# Nanobody design against a DUF3052 domain-containing protein

The target was a DUF3052 domain-containing protein from an unclassified Azospirillum, and the sequence used may be a single domain of it.

Target sequence: MPDTLPETLLLTPGTRARLIGLPKSLAPLFEPLPPGVHLNESGAEPAGWLMLFAKDRPALDAFATVAVSEVAYDGVLWIAHREDHLPADTVRQAMEPFGFDAVAAAPLTEAWMALRFRPKERVAPEI

Starting nanobody (VHH, 113 residues): QVQLVESGGGLVQPGRSLRLSCAASGYDIDDYEMAWYRQAPGKQRELVASINSLDRTNYADSVKGRFTISRDNGKNTVYLQMNSLKPEDTAVYYCNVGGSDYWGQGTQVTVSS

Folding the sequences together gives this model.
């Protein structure tokens, strides 16, 4: 049985989640959300799950710091990007100064891919 | 570059209304949570209202039923409609991209009899 999109993205029921920069065309991917997911609450505790949609380099540059500051330590952090507008290597390089490594990728649509990041100290050395 | 500019503040009598505006540039507000905060002299900045990327709103208890946050994506502008104003609503009101370091300069609202 193929995983659902929430399962692929590690979005579990009851999670405090954030969507930053979500294009309207992608909103259907996140409806319905798993039961008990609390979405985009200002002033709330850090999110256990966060996705930043970086449509281009300026969006990535403007909001990467926000994403890192809003996600809980070693929470699930995704950066969604369009390869033709923002190559995966560029996203990885932008996250290096924050101390994050890419650990997984998942397709969202034909055009959008998501990269999952973890703090470098949580990533096992390559064998 | 992300920029936010608040306007619409002023001096009004209790019970009157004001509408604040927050014009954004450098990004599309439709895709982000937007919030209004306020800060009275000598007090900490507090959340007043927010509207997330799925148009769900949240309000501080002290303003619930009196204030309404909205946005006009065609004008890239967020609004705060403030009805039944009270002296305790006196503050500088700030617009914010939800939880970020991006803030406007603020607009003063003074409610005085």
């Amino acid at each position: 049985m193929p995983d659902t999109l929430p399962e692929t993205l590690l979005l579990t029921p009851g999670t405090r989640a954030r969507l930053i920069g979500l294009p309207k065309s992608l909103a259907p991917l996140f409806e319905p959300l798993p039961p008990g997911v609390h979405l985009n609450e200002s002033g709330a505790e850090p999110a256990g799950w966060l996705m930043l949609f970086a449509k281009d380099r300026p969006a990535l540059d403007a909001f990467a710091t926000v994403a890192v500051s809003e996600v809980a330590y070693d929470g699930v952090l995704w950066i969604a990007h369009r390869e033709d507008h923002l190559p995966a290597d560029t996203v990885r390089q932008a996250m290096e100064p924050f101390g994050f490594d890419a650990v997984a990728a998942a397709p969202l649509t034909e055009a959008w891919m998501a990269l999952r990041f973890r703090p470098k100290e949580r990533v096992a050395p390559e064998i | 570059q992300v920029q936010l500019v608040e306007s619409g503040g002023g001096l009004v009598q209790p019970g009157r209304s004001l509408r604040l505006s927050c014009a954004a540039s450098g990004y599309d507000i439709d895709d982000y949570e937007m919030a209004w905060y306020r800060q009275a002299p000598g007090k900490q900045r507090e959340l007043v209202a927010s509207i997330n990327s799925l148009d769900r709103t949240n309000y501080a208890d002290s303003v619930k039923g009196r204030f309404t946050i909205s946005r006009d994506n065609g004008k890239n502008t967020v609004y705060l409609q403030m009805n039944s104003l009270k002296p305790e609503d006196t503050a500088v009101y700030y617009c914010n991209v939800g939880g970020s370091d991006y803030w406007g300069q603020g607009t003063q609202v003074t409610v005085s009899s």

The target site included strand residues Arg18 and Ile20, loop stretches Gly21 to Pro23 and Asn40 to Gly43, and helical residues such as Lys24, Ala27, Phe63, Val66 and Glu70. Polar and charged groups therefore lay alongside hydrophobic ones.

All structures and outcomes here were computed, with a predicted interface score standing in for any assay. Each candidate was made from the best design so far and compared with it. Replacements were always in the binder, and numbering runs sequentially along each chain rather than by an antibody scheme. The starting design could not be placed on the target with confidence.

Candidate 1. Serine 100 to threonine, in CDR3, ranked worse than the starting design. Threonine keeps the hydroxyl and adds a methyl group. Neither version had a reliable pose, so contacts could not explain the drop.

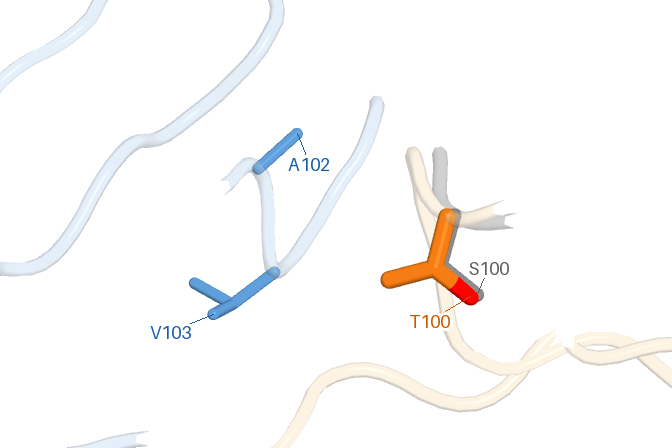
Serine 100 to threonine near target Ala102 and Val103, with the old binder laid onto the new pose; in all close-ups the old side chain is gray, the new one orange and the target's residues blue. Each close-up shows one of several predicted models, with close polar atoms joined by dashes; the description keeps to bonds found in a majority of the models.

Candidate 2. Replacing serine 53 with tyrosine, in CDR2, was inferior by the score. A small polar side chain became a large aromatic one, and the binder's placement remained uncertain.

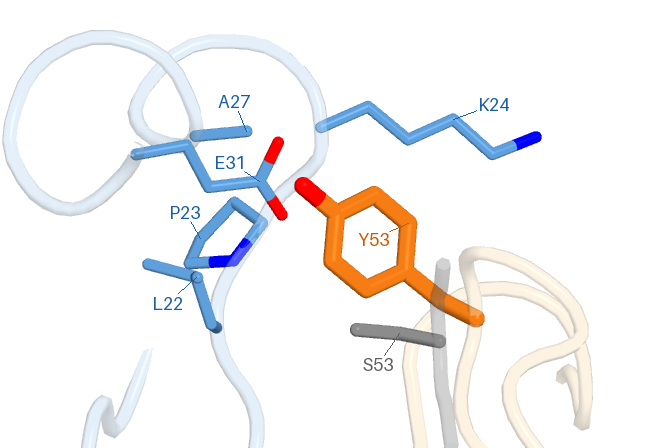
Serine 53 to tyrosine near target Leu22, Lys24 and Glu31, with the old binder laid onto the new pose.

Candidate 3. With leucine 54 changed to methionine, also in CDR2, predicted affinity was lower. Methionine is similarly hydrophobic but unbranched and more flexible. There was no dependable pose in which to judge its fit.

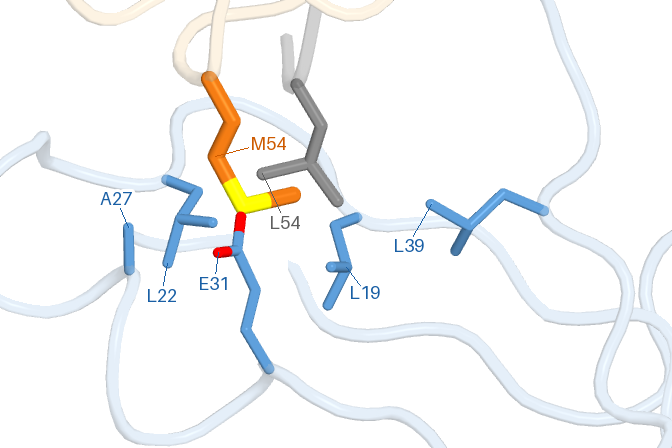
Leucine 54 to methionine near target Leu19, Leu22, Ala27 and Leu39.

Candidate 4. Leucine 54 to tyrosine ranked worse. The hydroxyl-bearing ring did not settle the binder onto the target, and the cause of the decline was unclear.

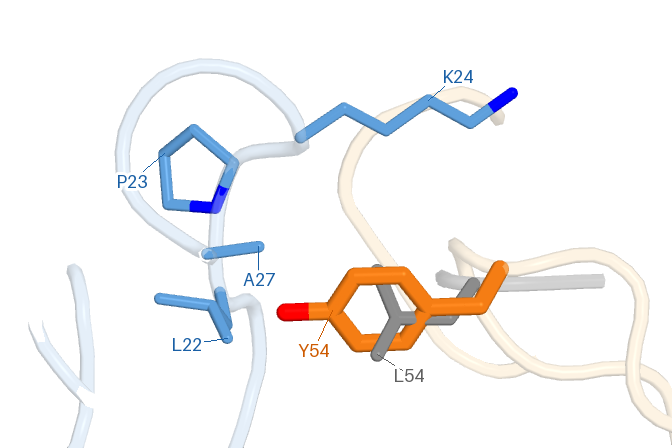
Leucine 54 to tyrosine near target Leu22, Lys24 and Ala27, with the old binder laid onto the new pose.

Candidate 5. Serine 53 to tryptophan was predicted to bind worse, again without a trustworthy pose. Both large aromatics had now fared poorly here, which suggested limited room, although no contacts confirmed it. The starting design remained the best so far.

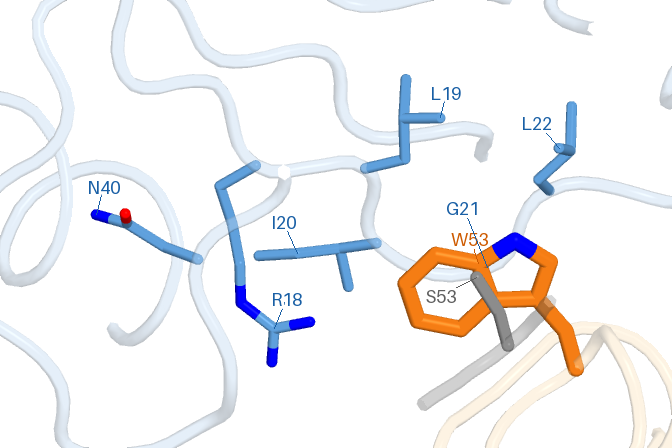
Serine 53 to tryptophan near target Arg18, Ile20, Leu22 and Asn40.

Candidate 6. Aspartate 31 to serine, in CDR1, ranked better and was carried forward. A confident pose appeared, with binder Ser31 lying against target Gly21 and forming backbone-to-backbone hydrogen bonds with Gly21 and Leu22. Its hydroxyl also bonded to the Leu22 backbone. A small neutral side chain plausibly eased this close approach to the target's loop.

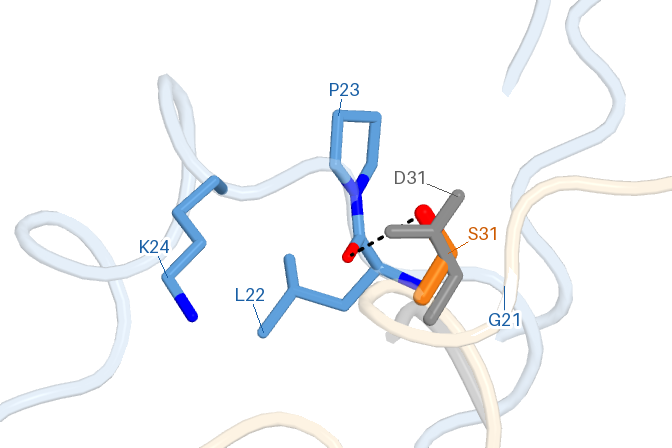
Aspartate 31 to serine near target Gly21, Leu22, Pro23 and Lys24.

Candidate 7. Changing serine 50 to tyrosine, in CDR2, lowered predicted affinity. The serine had only grazed target Glu41, and with tyrosine the pose became uncertain. The ring may have been too bulky for the space beside that loop.

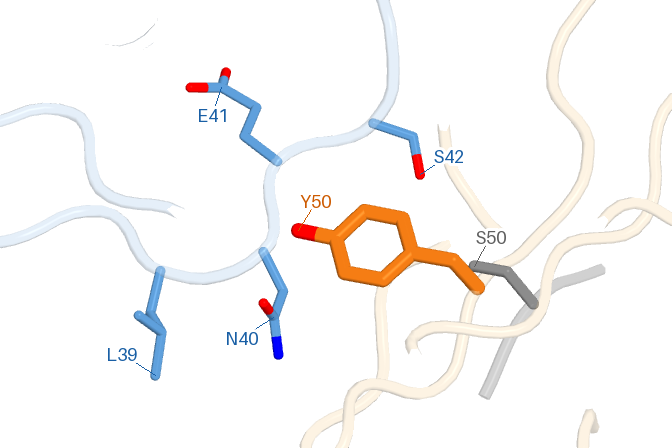
Serine 50 to tyrosine near target Leu39, Asn40, Glu41 and Ser42.

Candidate 8. Tyrosine 32 to tryptophan, in CDR1, was inferior by the score. The tyrosine had rested against target Ile20, Gly21 and Phe63, a largely nonpolar surface suited to an aromatic ring. The tryptophan version could not be placed reliably, so size and shape seemed to matter as well as aromatic character.

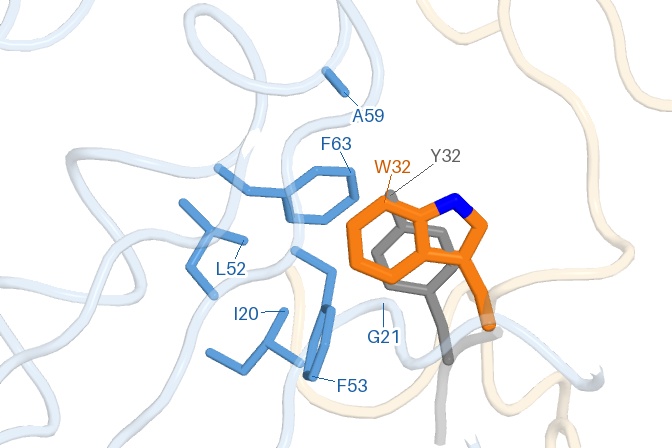
Tyrosine 32 to tryptophan near target Ile20, Gly21 and Phe63.

Candidate 9. Tyrosine 32 to threonine ranked far worse, and the pose was no longer dependable. Threonine was probably too short to cover the same surface. Together with the tryptophan result, this pointed to a close fit for tyrosine, with removal of the ring costing more than its enlargement.

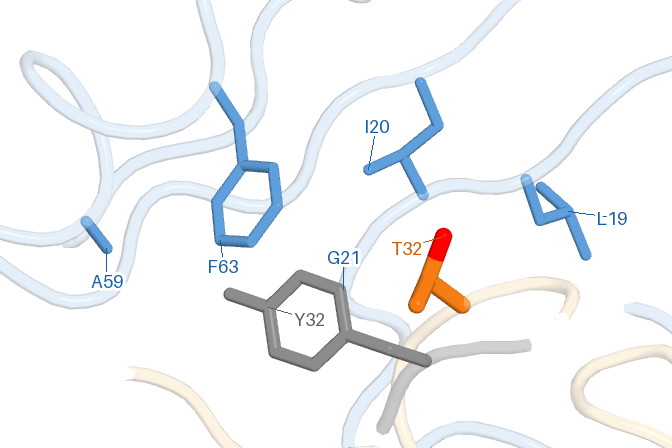
Tyrosine 32 to threonine near target Ile20, Gly21 and Phe63.

Candidate 10. Serine 31 to proline in CDR1, combined with aspartate 55 to glutamate, arginine 56 to lysine and asparagine 58 to tyrosine in CDR2, was predicted to bind worse. Confidence in the pose was lost. Previously, binder Ser31 had bonded to the target's backbone, Asp55 had formed a salt bridge with target Lys24, and Asn58 had hydrogen-bonded to target Glu41. Binder Arg56 had only brushed target Leu33 and Leu39. Proline lacks a backbone NH and may have disturbed the pairing, but no single replacement could be blamed.

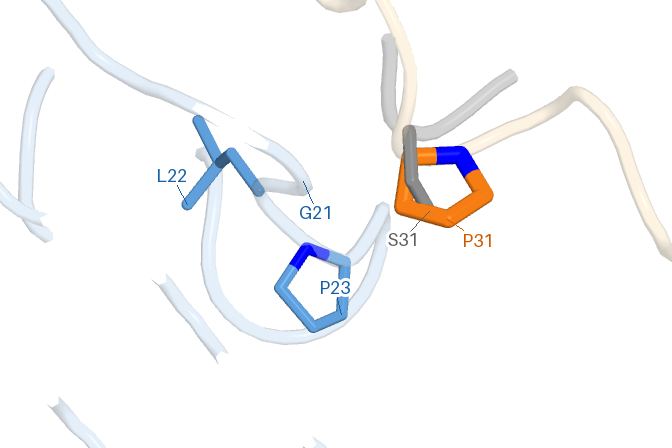
Serine 31 to proline near target Gly21, Leu22 and Pro23.

Candidate 11. Serine 53 to valine ranked far better and joined Ser31 in the best design so far. The serine had scarcely reached target Leu22, whereas valine nestled against both Leu19 and Leu22. Binder Val2 gained contact with target Phe63 and Ser31 with Leu22, while binder Leu54 left target Leu22 and Ala27. A compact hydrophobic group apparently suited these leucines. Tyrosine and tryptophan may have been too large, though they were tested before the pose had settled.

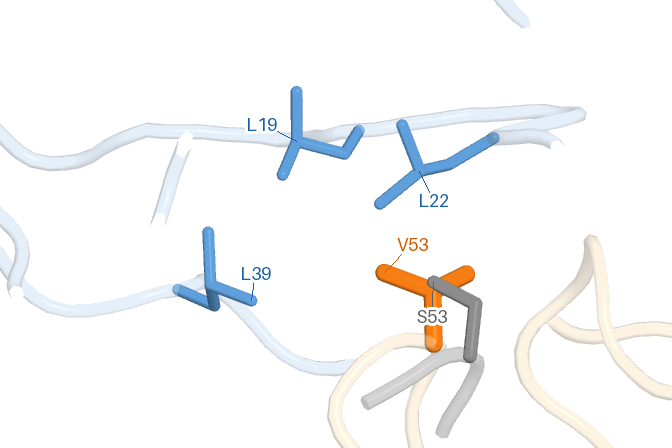
Serine 53 to valine near target Leu19, Leu22 and Leu39.

Candidate 12. Aspartate 30 to serine, serine 31 to phenylalanine and glutamate 33 to tyrosine in CDR1, with glycine 99 to arginine in CDR3, gave a much lower predicted affinity. No reliable pose remained. Binder Glu33 had formed a salt bridge with target Arg18 and hydrogen bonds with Ser42, while binder Ser31 had paired with target Gly21 and Leu22. Asp30 and Gly99 had touched the target only lightly. Added bulk, or a new positive charge near target Arg18, could have contributed, but the effects were not separable.

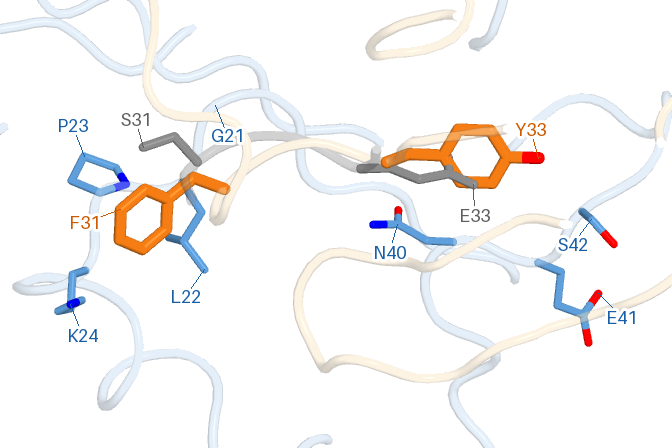
Serine 31 to phenylalanine and glutamate 33 to tyrosine near target Gly21 to Lys24 and Asn40 to Ser42.

Candidate 13. Leucine 54 to phenylalanine was superior by the score and was kept. The leucine had lain against target Glu31 and Leu39, and the ring extended this to Leu19, Phe30 and Leu33. Binder Asn52 also gained contact with target Leu39, while binder Asn58 lost its hold on target Glu41. Fuller coverage of a hydrophobic patch was the likely benefit. Tyrosine's earlier decline could have reflected its hydroxyl or, as with methionine, the unsettled starting design.

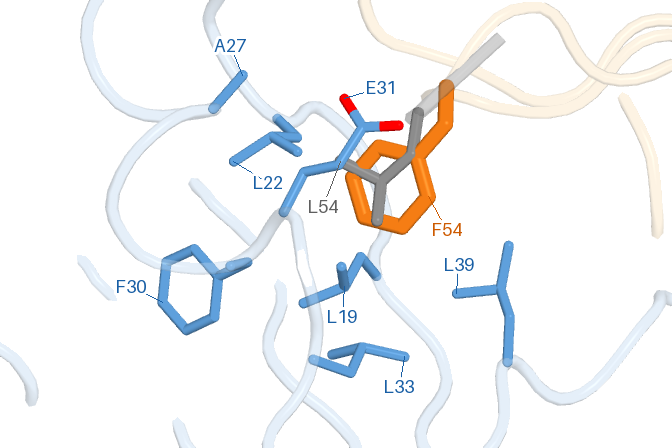
Leucine 54 to phenylalanine near target Leu19, Phe30, Glu31, Leu33 and Leu39.

Candidate 14. Aspartate 28 to threonine, in CDR1, ranked worse. The aspartate had been in marginal contact with target Lys55, and threonine made no consistent contact with the target. A weak attraction between opposite charges may have been lost.

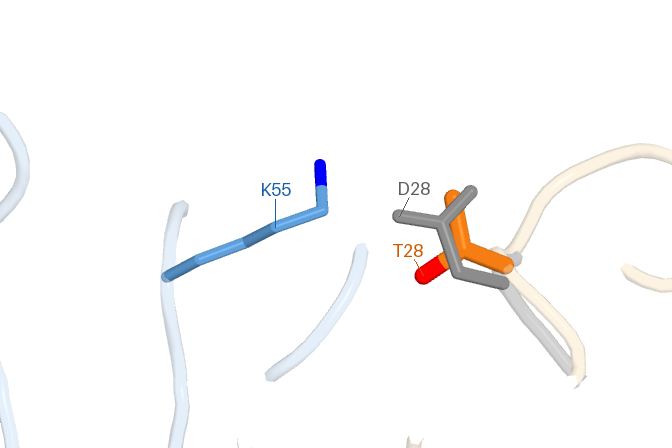
Aspartate 28 to threonine near target Lys55.

Candidate 15. Serine 31 to aspartate, phenylalanine 54 to leucine, serine 100 to threonine and aspartate 101 to serine were together predicted to bind better. This became the best design so far, and the pose shifted. Binder Asp31 kept the backbone pairing with target Leu22, gave up the contacts with Gly21 and formed a salt bridge with Lys55. Binder Leu54 lay against target Lys24 and Ala27, away from the patch that phenylalanine had covered.

In CDR3, Thr100 sat against target Ile20 and Val66, where serine had just skimmed Val66. Binder Ser101 hydrogen-bonded to target Glu70 through both backbone and side chain. The aspartate had made no lasting contact and might have repelled that glutamate. Binder Tyr37 and Asn96 gained hydrogen bonds to target Ser42, while binder Glu33 lost its bonds to Arg18 and the Ser42 backbone, and binder Asp30 left target Lys24. No replacement could be credited alone. Asp31, Leu54 and Thr100 had each been on the losing side of an earlier comparison, so their value seemed to depend on context.

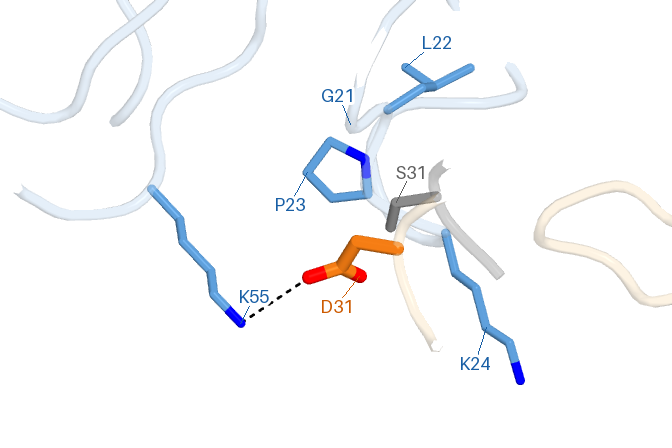
Serine 31 to aspartate near target Gly21, Leu22, Lys24 and Lys55.

Candidate 16. Glutamate 33 to aspartate, in CDR1, left predicted affinity about the same and was not kept. The shorter acid hydrogen-bonded to target Asn40, which glutamate had only brushed in the shifted pose. The extra bond brought no clear gain, perhaps because it merely replaced bonds to water.

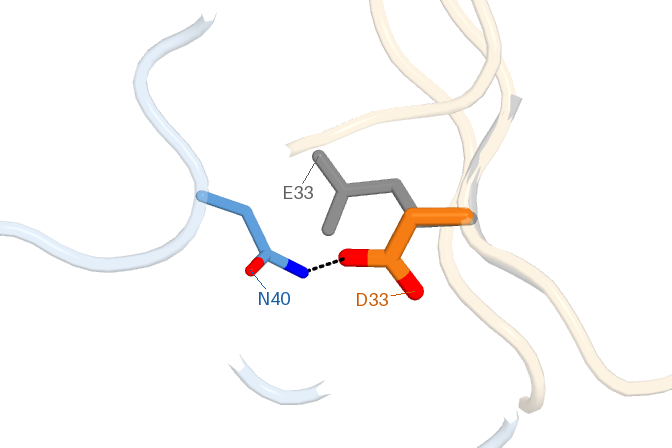
Glutamate 33 to aspartate near target Asn40.

Candidate 17. Glycine 98 to phenylalanine, in CDR3, was far inferior by the score. The glycine had lightly touched target Asn40 and Ser42, and with phenylalanine the binder could not be placed confidently. The ring may have crowded that loop, or CDR3 may have needed a backbone shape that glycine adopts more easily.

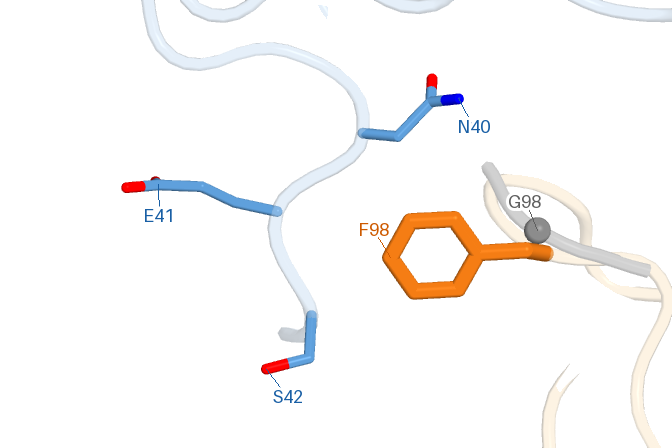
Glycine 98 to phenylalanine near target Asn40, Glu41 and Ser42.

Candidate 15 was the best design overall. It ranked far better than the start and had a confident predicted interface. With positions 31 and 54 back at their original residues, it differed from the start only by Val53, Thr100 and Ser101.

Final sequence: QVQLVESGGGLVQPGRSLRLSCAASGYDIDDYEMAWYRQAPGKQRELVASINVLDRTNYADSVKGRFTISRDNGKNTVYLQMNSLKPEDTAVYYCNVGGTSYWGQGTQVTVSS

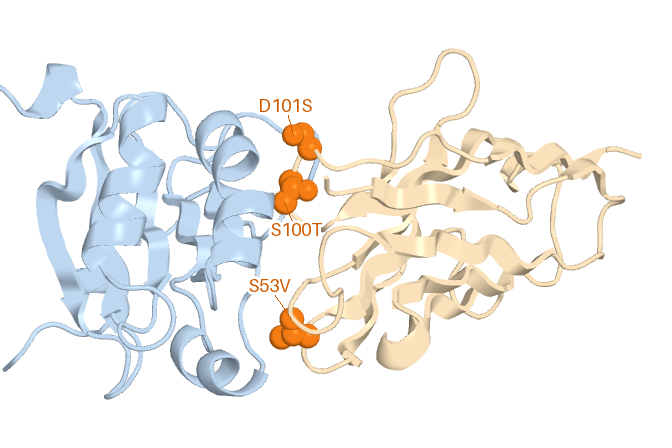
The whole final complex, with the target pale blue, the binder pale orange and the side chains that differ from the start as orange spheres.

The predictions favored hydrophobic cover over target Ile20, Phe63 and Val66. Binder Tyr32 lay on Ile20, Gly21 and Phe63, with binder Val2, Tyr27, Val97 and Tyr102 also gathered around Phe63 and Thr100 spanning Ile20 and Val66. In CDR2, they favored compact valine at 53 and a nonpolar residue at 54, with phenylalanine or leucine serving in different poses. In the final pose, Val53 and Leu54 both rested on target Lys24.

Around this cover, the models favored matched polar partners. Binder position 31 paired its backbone with target Leu22, as either serine or aspartate. Salt bridges joined binder Asp31 to target Lys55 and binder Arg56 to target Glu31, and neutral Ser101 bonded to target Glu70. Binder Tyr37, Asn96 and Trp103 met target Ser42, while the backbone of binder Gly99 bonded to target Arg18, Asn40 and Ser42.

The predictions disfavored replacing binder Tyr32 with either tryptophan or threonine, removing the charge at 28, and placing large rings at 50, 53 or 98. Above all, they favored keeping the ring at 32 and keeping position 98 small beside the target's Asn40 to Ser42 loop.